Fitting a nanobody to 2-aminomuconate deaminase

A phenylalanine on a surface loop of 2-aminomuconate deaminase offers a flat, oily ring for a binder to gather around. This enzyme is our target, and the binder is a nanobody of 118 residues.

Target sequence: MTSSNLQRELINPAGSEILYDNYHFSQGVKVGSSIWVSGQVGLNNNFQPADGIVAQTRIAFQSIESILKEAGATMADIVELTSFHIDLHGEIEAFSAVKDEYVARNYPAWTAVGVTQLAVPGLLVEIRAVAVLGSGKE

Starting nanobody: EVQLVESGGGLVQPGRSLTLSCAASGFTVSDYFMGWYRQAPGKQRELVAAILGKSIYYADSVKGRFTISRDNAKNSIYLQMNSLRPEDTALYYCARIDLFDFDGNIVWGQGTQVTVSS

A model of the two together, with the target as the first chain:
């Protein structure tokens, strides 16, 4: 009798096959009830950075939401966020306003740090998430 | 030197077909994320179709009408455009898309004009 399934489940929403097949990483990985979401960035559907921190942050959170939905979870299940910022001090207020739209209550752990570069020139922010399925119940 | 040279643009009537070609030099197209973008006057450049390995993407506005393909022997990619509409009028660019290149930008061709008009 198995007590839990510890085998990893790879989460790659439709349209992300190029990244998995060619760049060799998953958008998310689920083990039991724990879900690790790879860092999401503000690339639009044209594979170009969206214009400005608000648009980029919105895209990154929408991507996290899509990955969590594919895993059977919701944004409320996020227990930890890590955000990487090119201009942390200059843009944290605008970033936080968008964050509040997507993570409205029962707030997760959060680390925000400044970095010198992200993968594509023009990216301003990257957001990594960890979720636990069902943990968002209040 | 990395170069992308588009050809095959022109003036065509609505409902007709056109094939765009992009010859690449300085790199092997089968190793890279390649795409076709377009820019209509006064609008932002938009991704139309892309190919990497066996994975292909199409924008919703062209799905079912346009086909991207790759010919490794000619180091080229193509865009077959069927059932053309006036809304497809744009300057079309071949692009190499570099998602993890730290010098990384999209490498653009010079573009080829497609005009769909009576």
């Amino acid at each position: 009798m198995t007590s839990s399934n510890l085998q990893r489940e790879l989460i790659n929403p439709a349209g992300s096959e190029i990244l998995y097949d060619n760049y060799h990483f998953s958008q998310g990985v689920k083990v039991g009830s724990s879900i690790w979401v790879s860092g999401q960035v503000g690339l639009n559907n044209n594979f170009q950075p969206a214009d400005g921190i608000v648009a980029q942050t919105r895209i990154a959170f929408q991507s996290i939401e899509s990955i969590l939905k594919e895993a059977g979870a919701t944004m409320a299940d996020i227990v930890e966020l890590t955000s990487f910022h090119i201009d942390l001090h200059g843009e944290i207020e605008a970033f936080s306003a968008v964050k509040d739209e997507y993570v409205a209550r029962n707030y997760p752990a959060w680390t925000a740090v400044g970095v010198t570069q992200l993968a594509v020139p023009g990216l301003l922010v990257e957001i990594r998430a960890v979720a636990v399925l069902g943990s968002g119940k209040e | 030197e990395v170069q992308l040279v588009e050809s095959g643009g022109g003036l065509v009537q609505p409902g007709r077909s056109l094939t765009l070609s992009c010859a690449a030099s300085g790199f092997t197209v089968s190793d890279y994320f390649m795409g076709w973008y377009r820019q209509a006057p006064g609008k932002q450049r938009e991704l139309v179709a892309a190919i990497l390995g066996k994975s292909i993407y199409y924008a919703d506005s062209v799905k079912g009408r346009f086909t991207i393909s790759r010919d490794n022997a000619k180091n080229s990619i193509y865009l077959q455009m069927n059932s053309l509409r006036p809304e497809d009028t744009a300057l079309y660019y071949c692009a190499r898309i570099d998602l993890f290149d730290f010098d990384g930008n999209i490498v653009w061709g010079q573009g080829t004009q497609v005009t769909v008009s009576s």

Numbering runs sequentially along each chain, with no antibody scheme. Every structure and outcome here reflects a computed view of the interface, not a lab measurement.

That ring is target F47, and at the start it meets binder F33, L47, I97 and L99. Its neighbour, target N46, forms hydrogen bonds with the binder's framework residues Y37, R45 and L47. Among the binding loops, CDR2 lies against a target helix bearing I18, D21, N22 and Y23, while CDR3 reaches target Y23, F25, Q48 and A119. Each round modifies the best design so far, called the parent, and replacements carry forward only if they improve on it.

Q: How does F100M change binding to the target?

A: It leaves predicted binding about as it is. Binder F100, in CDR3, rests against target Y23, F25 and A119, whereas methionine only grazes A119. The contacts don't explain why that loss costs so little. The parent keeps F100.

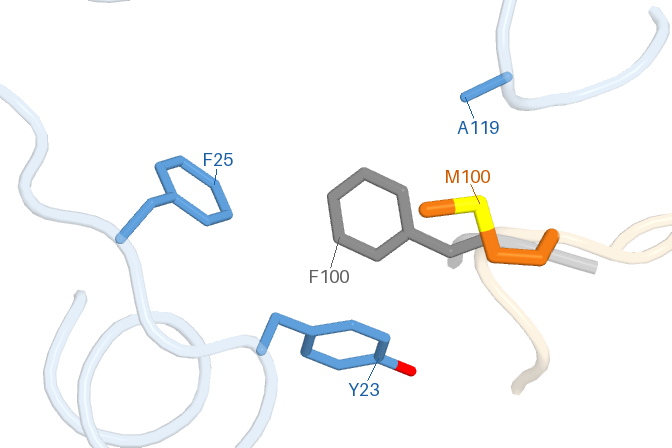
F100M beside target Y23, F25 and A119, with the old side chain gray, the new one orange and target residues blue. Here and below, any dashes link polar atoms that lie close in one sampled model; only those that persist from model to model count as bonds in the text.

Q: Does the F100V variant lose or gain affinity relative to the parent?

A: It loses predicted affinity. No reliable pose emerges, so the fate of the contacts with target Y23, F25 and A119 is unknown. Since methionine is tolerated, short, branched valine may lack the reach or flexibility this position needs.

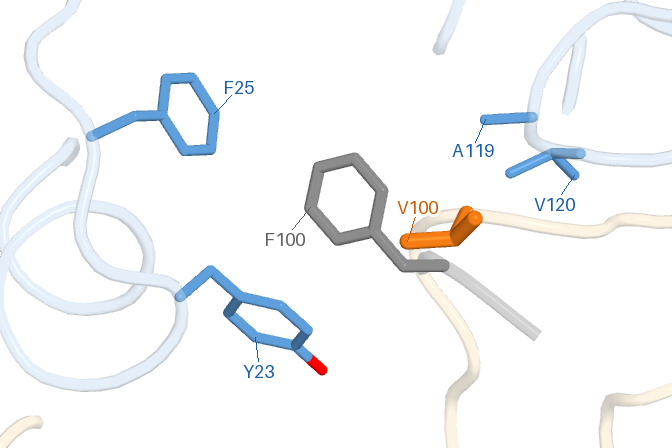
F100V laid onto the parent's pose, with target Y23, F25, A119 and V120.

Q: What is the binding consequence of S55P?

A: Essentially unaltered binding is predicted. In CDR2, binder S55 touches target I18 and hydrogen-bonds to D21. Proline has no hydroxyl and holds no lasting contact, but a hydrogen bond appears between the backbone of binder L99 and target Y23, which may compensate. Serine stays.

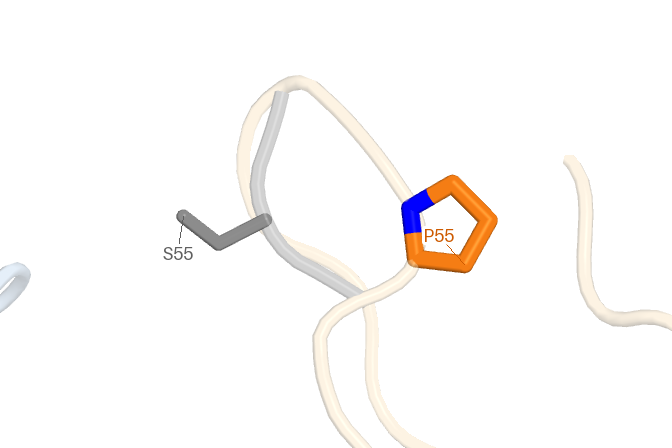
S55P, with the parent laid onto the variant's pose.

Q: What does L52H do to binding?

A: Very little, in the prediction. Binder L52, also in CDR2, sits against target I18, N22 and Y23. Histidine keeps those neighbours and adds hydrogen bonds to N22, while binder F102 loses touch with target A119. The new bonds may merely repay the cost of taking polar groups out of water.

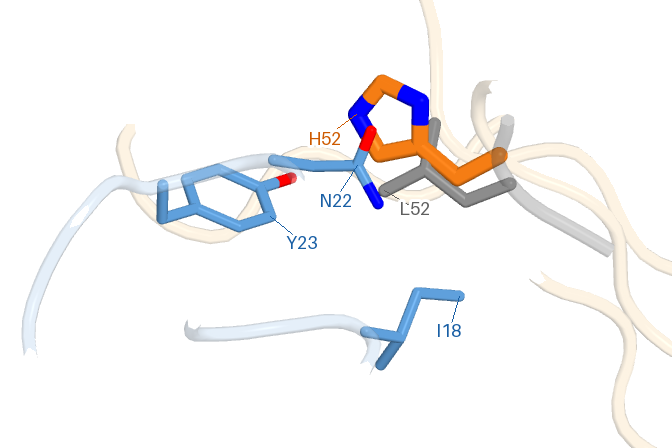
L52H beside target I18, N22 and Y23.

Q: How does L52W change binding?

A: It leaves modelled binding much the same. Tryptophan covers target I18, N22 and Y23 as leucine does, so this parent seems to have room for it. Elsewhere, binder L99 picks up target V120 and binder F102 lets go of A119. Leucine stays.

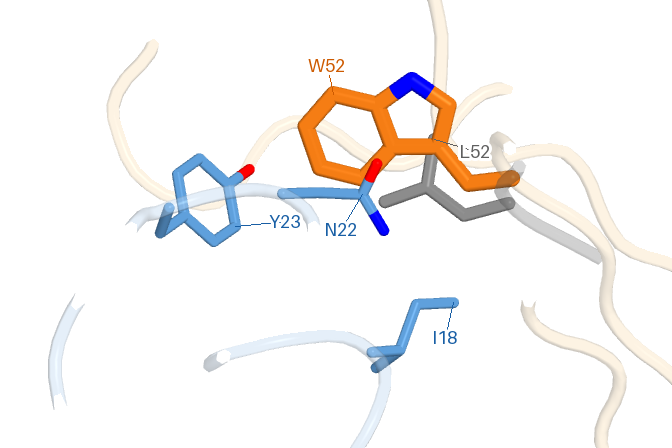
L52W beside target I18, N22 and Y23.

Q: Does D103Y lose or gain affinity?

A: Neither, as far as the prediction can tell. Binder D103 in CDR3 only brushes target P121, and so does tyrosine, suggesting that the position is too peripheral for charge or size to matter much. The contact between binder F102 and target A119 again disappears without evident cost.

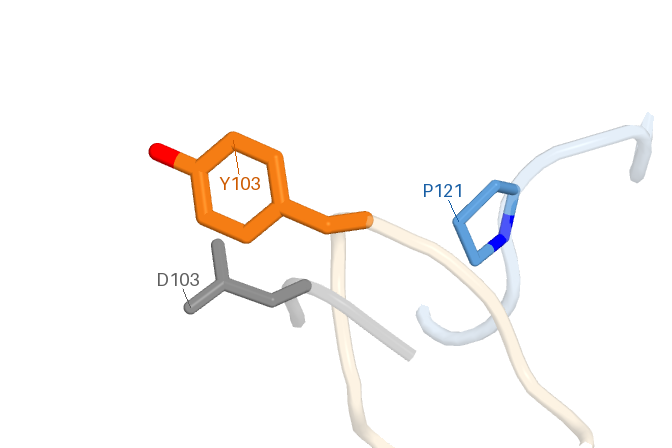
D103Y near target P121.

Q: What is the consequence of making F33K and S55F together?

A: Reduced predicted binding. In the parent, binder F33 in CDR1 lies against target I18 and F47, and binder S55 bonds to target D21. The variant has no dependable pose. A charged lysine between oily residues could be costly, as could a bulky ring beside the helix, but their effects can't be separated.

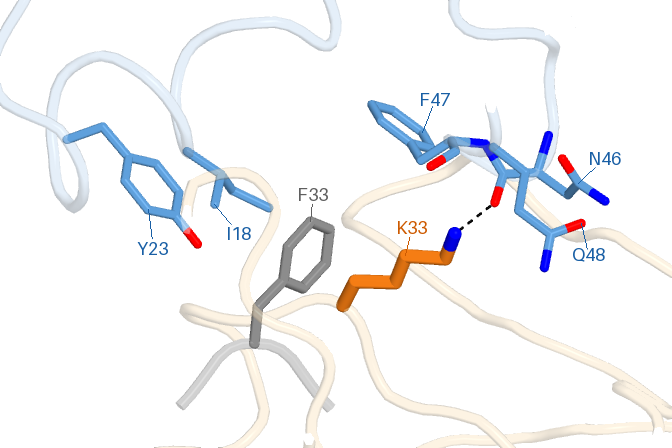
F33K with target I18, Y23, N46, F47 and Q48.

Q: What effect does D101V have on binding?

A: Predicted binding is about unchanged. Binder D101 in CDR3 skims target A119 and P121. With valine there, the backbone hydrogen-bonds to the backbone of A119, but binder F102 stops touching that residue. It looks like an even trade, and the starting design remains the parent.

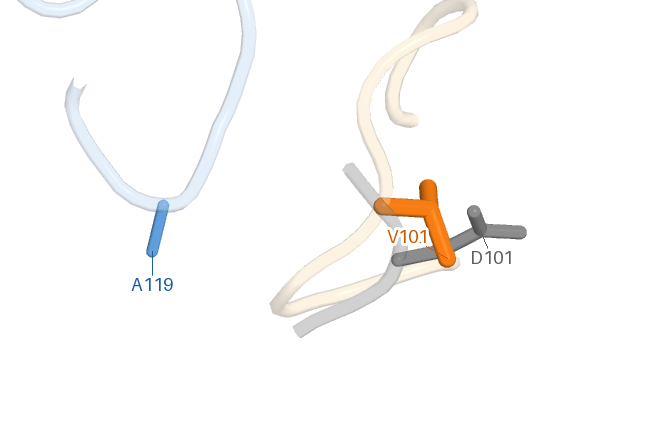
D101V beside target A119.

Q: How do F33L and I106F together change binding?

A: They boost predicted binding greatly. Binder L33 keeps phenylalanine's contacts with target I18 and F47. In CDR3, binder I106 meets only target Q48, whereas F106 reaches F47 too. Binder S55 also gains a hydrogen bond to target N22. A smaller side chain in one place and a larger one in another may fit better around F47, though neither can take the credit alone. This variant becomes the parent.

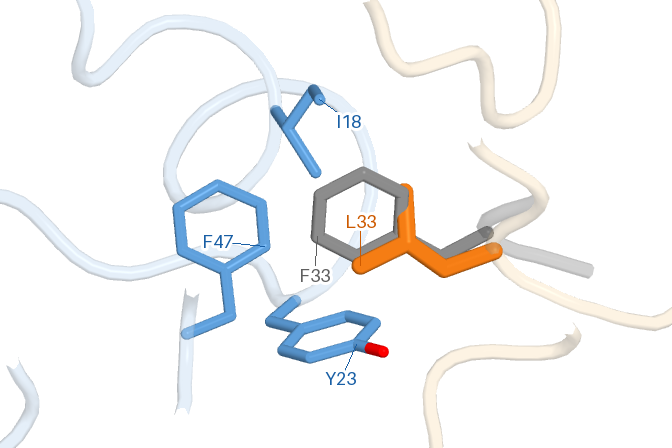
F33L beside target I18, Y23 and F47.

Q: Does I56T lose or gain affinity relative to this parent?

A: It gains a great deal of predicted affinity. Binder I56 in CDR2 hardly reaches target I18, and threonine only grazes E17 and I18. Elsewhere, binder Y57 settles against target G15 and binder F100 against target V120, while the bond from binder S55 to target N22 goes. The residue's own contacts don't explain the gain, but a smaller, polar side chain may let the nanobody seat differently. T56 joins L33 and F106 in the parent.

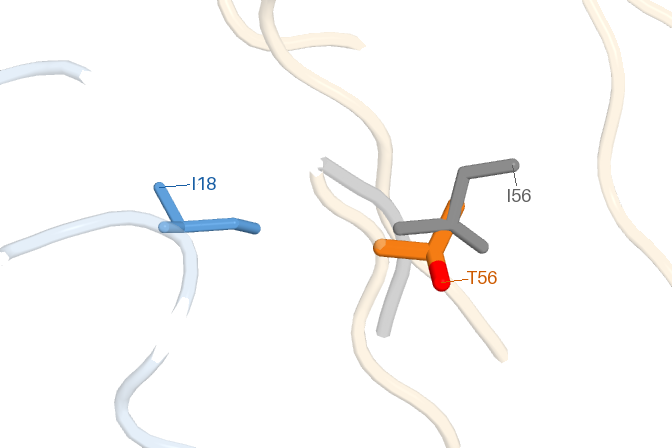
I56T near target I18.

Q: What is the binding consequence of L33F with F100E?

A: Sharply reduced binding is predicted. Binder residue 33 touches target I18 and F47 either way. Binder F100 spans target Y23, A119 and V120, but glutamate retains only Y23. Binder L99 gains target Y23, while binder S55 and Y57 lose target E17 and F47, respectively. A charge probably suits the nonpolar A119 and V120 poorly, though undoing F33L may share the blame.

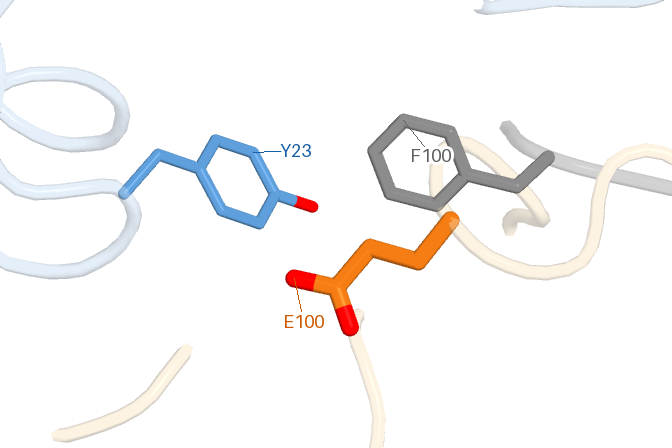
F100E beside target Y23, with the parent laid onto the variant's pose.

Q: What does L52S do to binding?

A: Modelled binding becomes much weaker. Binder L52 covers target I18, N22 and Y23. Serine still touches I18 and hydrogen-bonds to N22, but no longer reaches Y23, which binder L99 now contacts. Binder Y57 loses target G15 and F47, and binder F100 loses target V120. Serine is probably too small to fill the space against the helix.

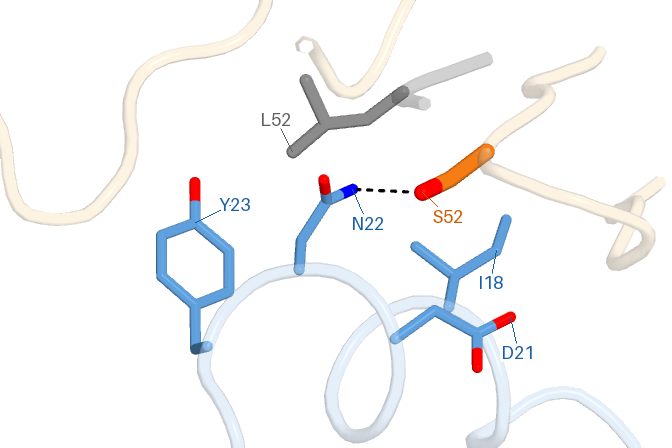
L52S beside target I18, D21, N22 and Y23.

Q: How does G53P change binding?

A: It severely erodes predicted binding. Binder G53 in CDR2 makes only glancing contact with target N22, and the proline variant can't be placed with confidence. Glycine allows backbone angles that proline forbids, so the replacement may distort the loop next to binder L52.

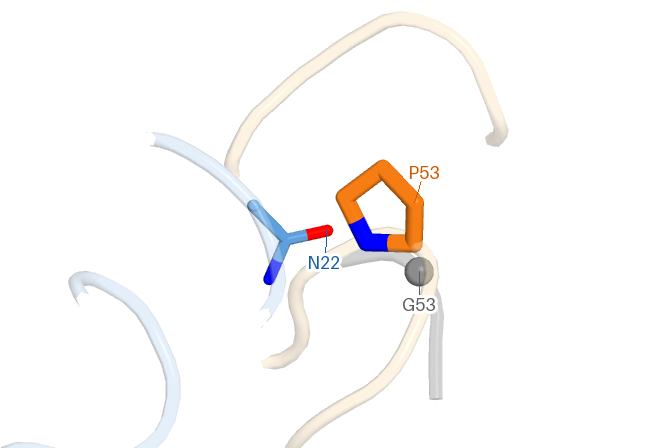
G53P laid onto the parent's pose, with target N22.

Q: Does F106H lose or gain affinity?

A: It loses affinity in the prediction. In this parent, binder F106 leans on target Q48, whereas histidine only brushes N46, F47 and Q48. Its smaller, more polar ring probably lies less snugly against that loop. F106 stays.

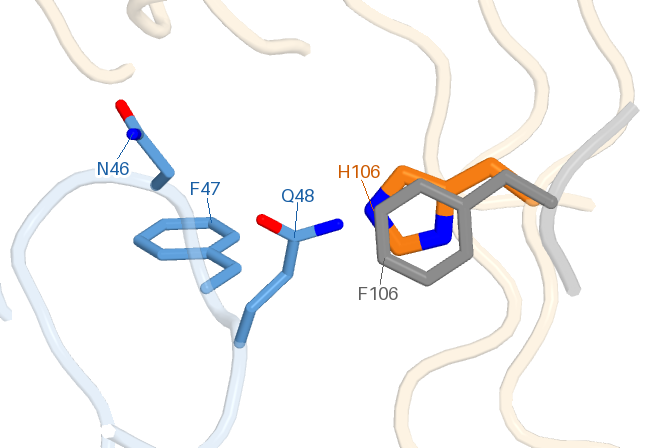
F106H beside target N46, F47 and Q48.

Q: What is the binding consequence of L52Y?

A: Greatly reduced predicted binding. Tyrosine keeps leucine's contacts with target I18, N22 and Y23, including the backbone hydrogen bond to N22. Yet binder Y57 loses target G15 and binder F100 loses target V120, the very contacts that arrive with I56T. Bulk alone is a poor explanation, since the starting design tolerates tryptophan. Perhaps this parent's seating depends more closely on leucine's shape.

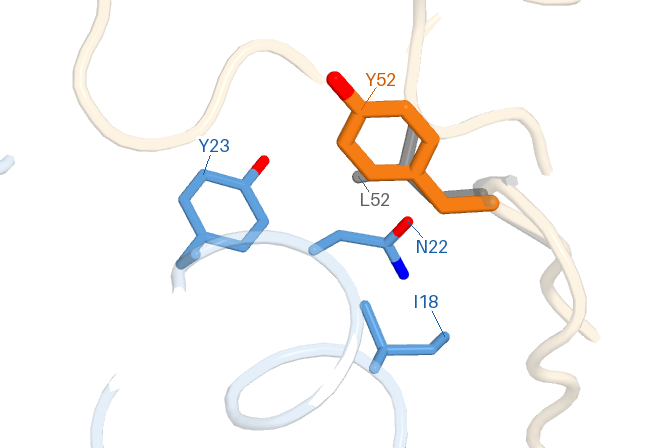
L52Y beside target I18, N22 and Y23.

The best design of the series carries F33L, I56T and I106F. It ranks far above the start, and its interface is predicted with confidence.

Final sequence: EVQLVESGGGLVQPGRSLTLSCAASGFTVSDYLMGWYRQAPGKQRELVAAILGKSTYYADSVKGRFTISRDNAKNSIYLQMNSLRPEDTALYYCARIDLFDFDGNFVWGQGTQVTVSS

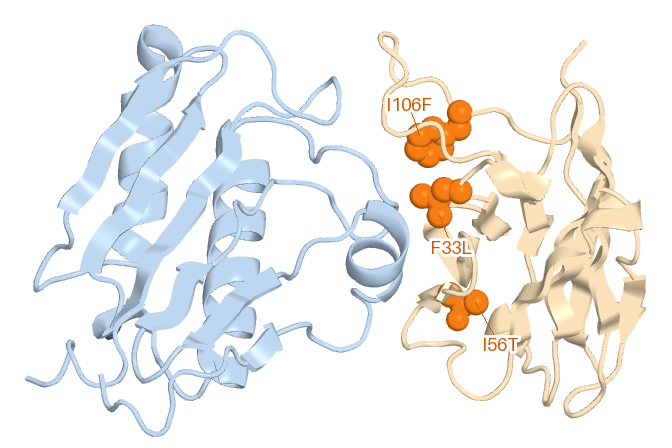
The whole final complex, with the target pale blue, the binder pale orange and side chains that differ from the start as orange spheres.

So what does this target want? The predictions favor nonpolar side chains around target F47, supplied by binder L33, L47, I97 and L99 and the ring of Y57, with binder F106 against neighbouring Q48. L33 and F106 are favored as a pair. Binder Y37, R45 and L47 hydrogen-bond to target N46 in both the starting and final designs, though no round tests them.

Along the target helix, the predictions favor leucine at binder position 52, flexible glycine at 53 and small, polar threonine at 56. Binder position 100 appears to need a long or aromatic nonpolar side chain facing target Y23, A119 and V120. The replacements tried singly at binder positions 55, 101 and 103 make little difference to the starting design.

In the binder, the predictions argue against serine or tyrosine at 52, proline at 53, valine at 100 and histidine at 106. Charges at 33 and 100 also look risky, although each is tried only alongside another replacement. Overall, close nonpolar fit seems to count for more here than an extra hydrogen bond.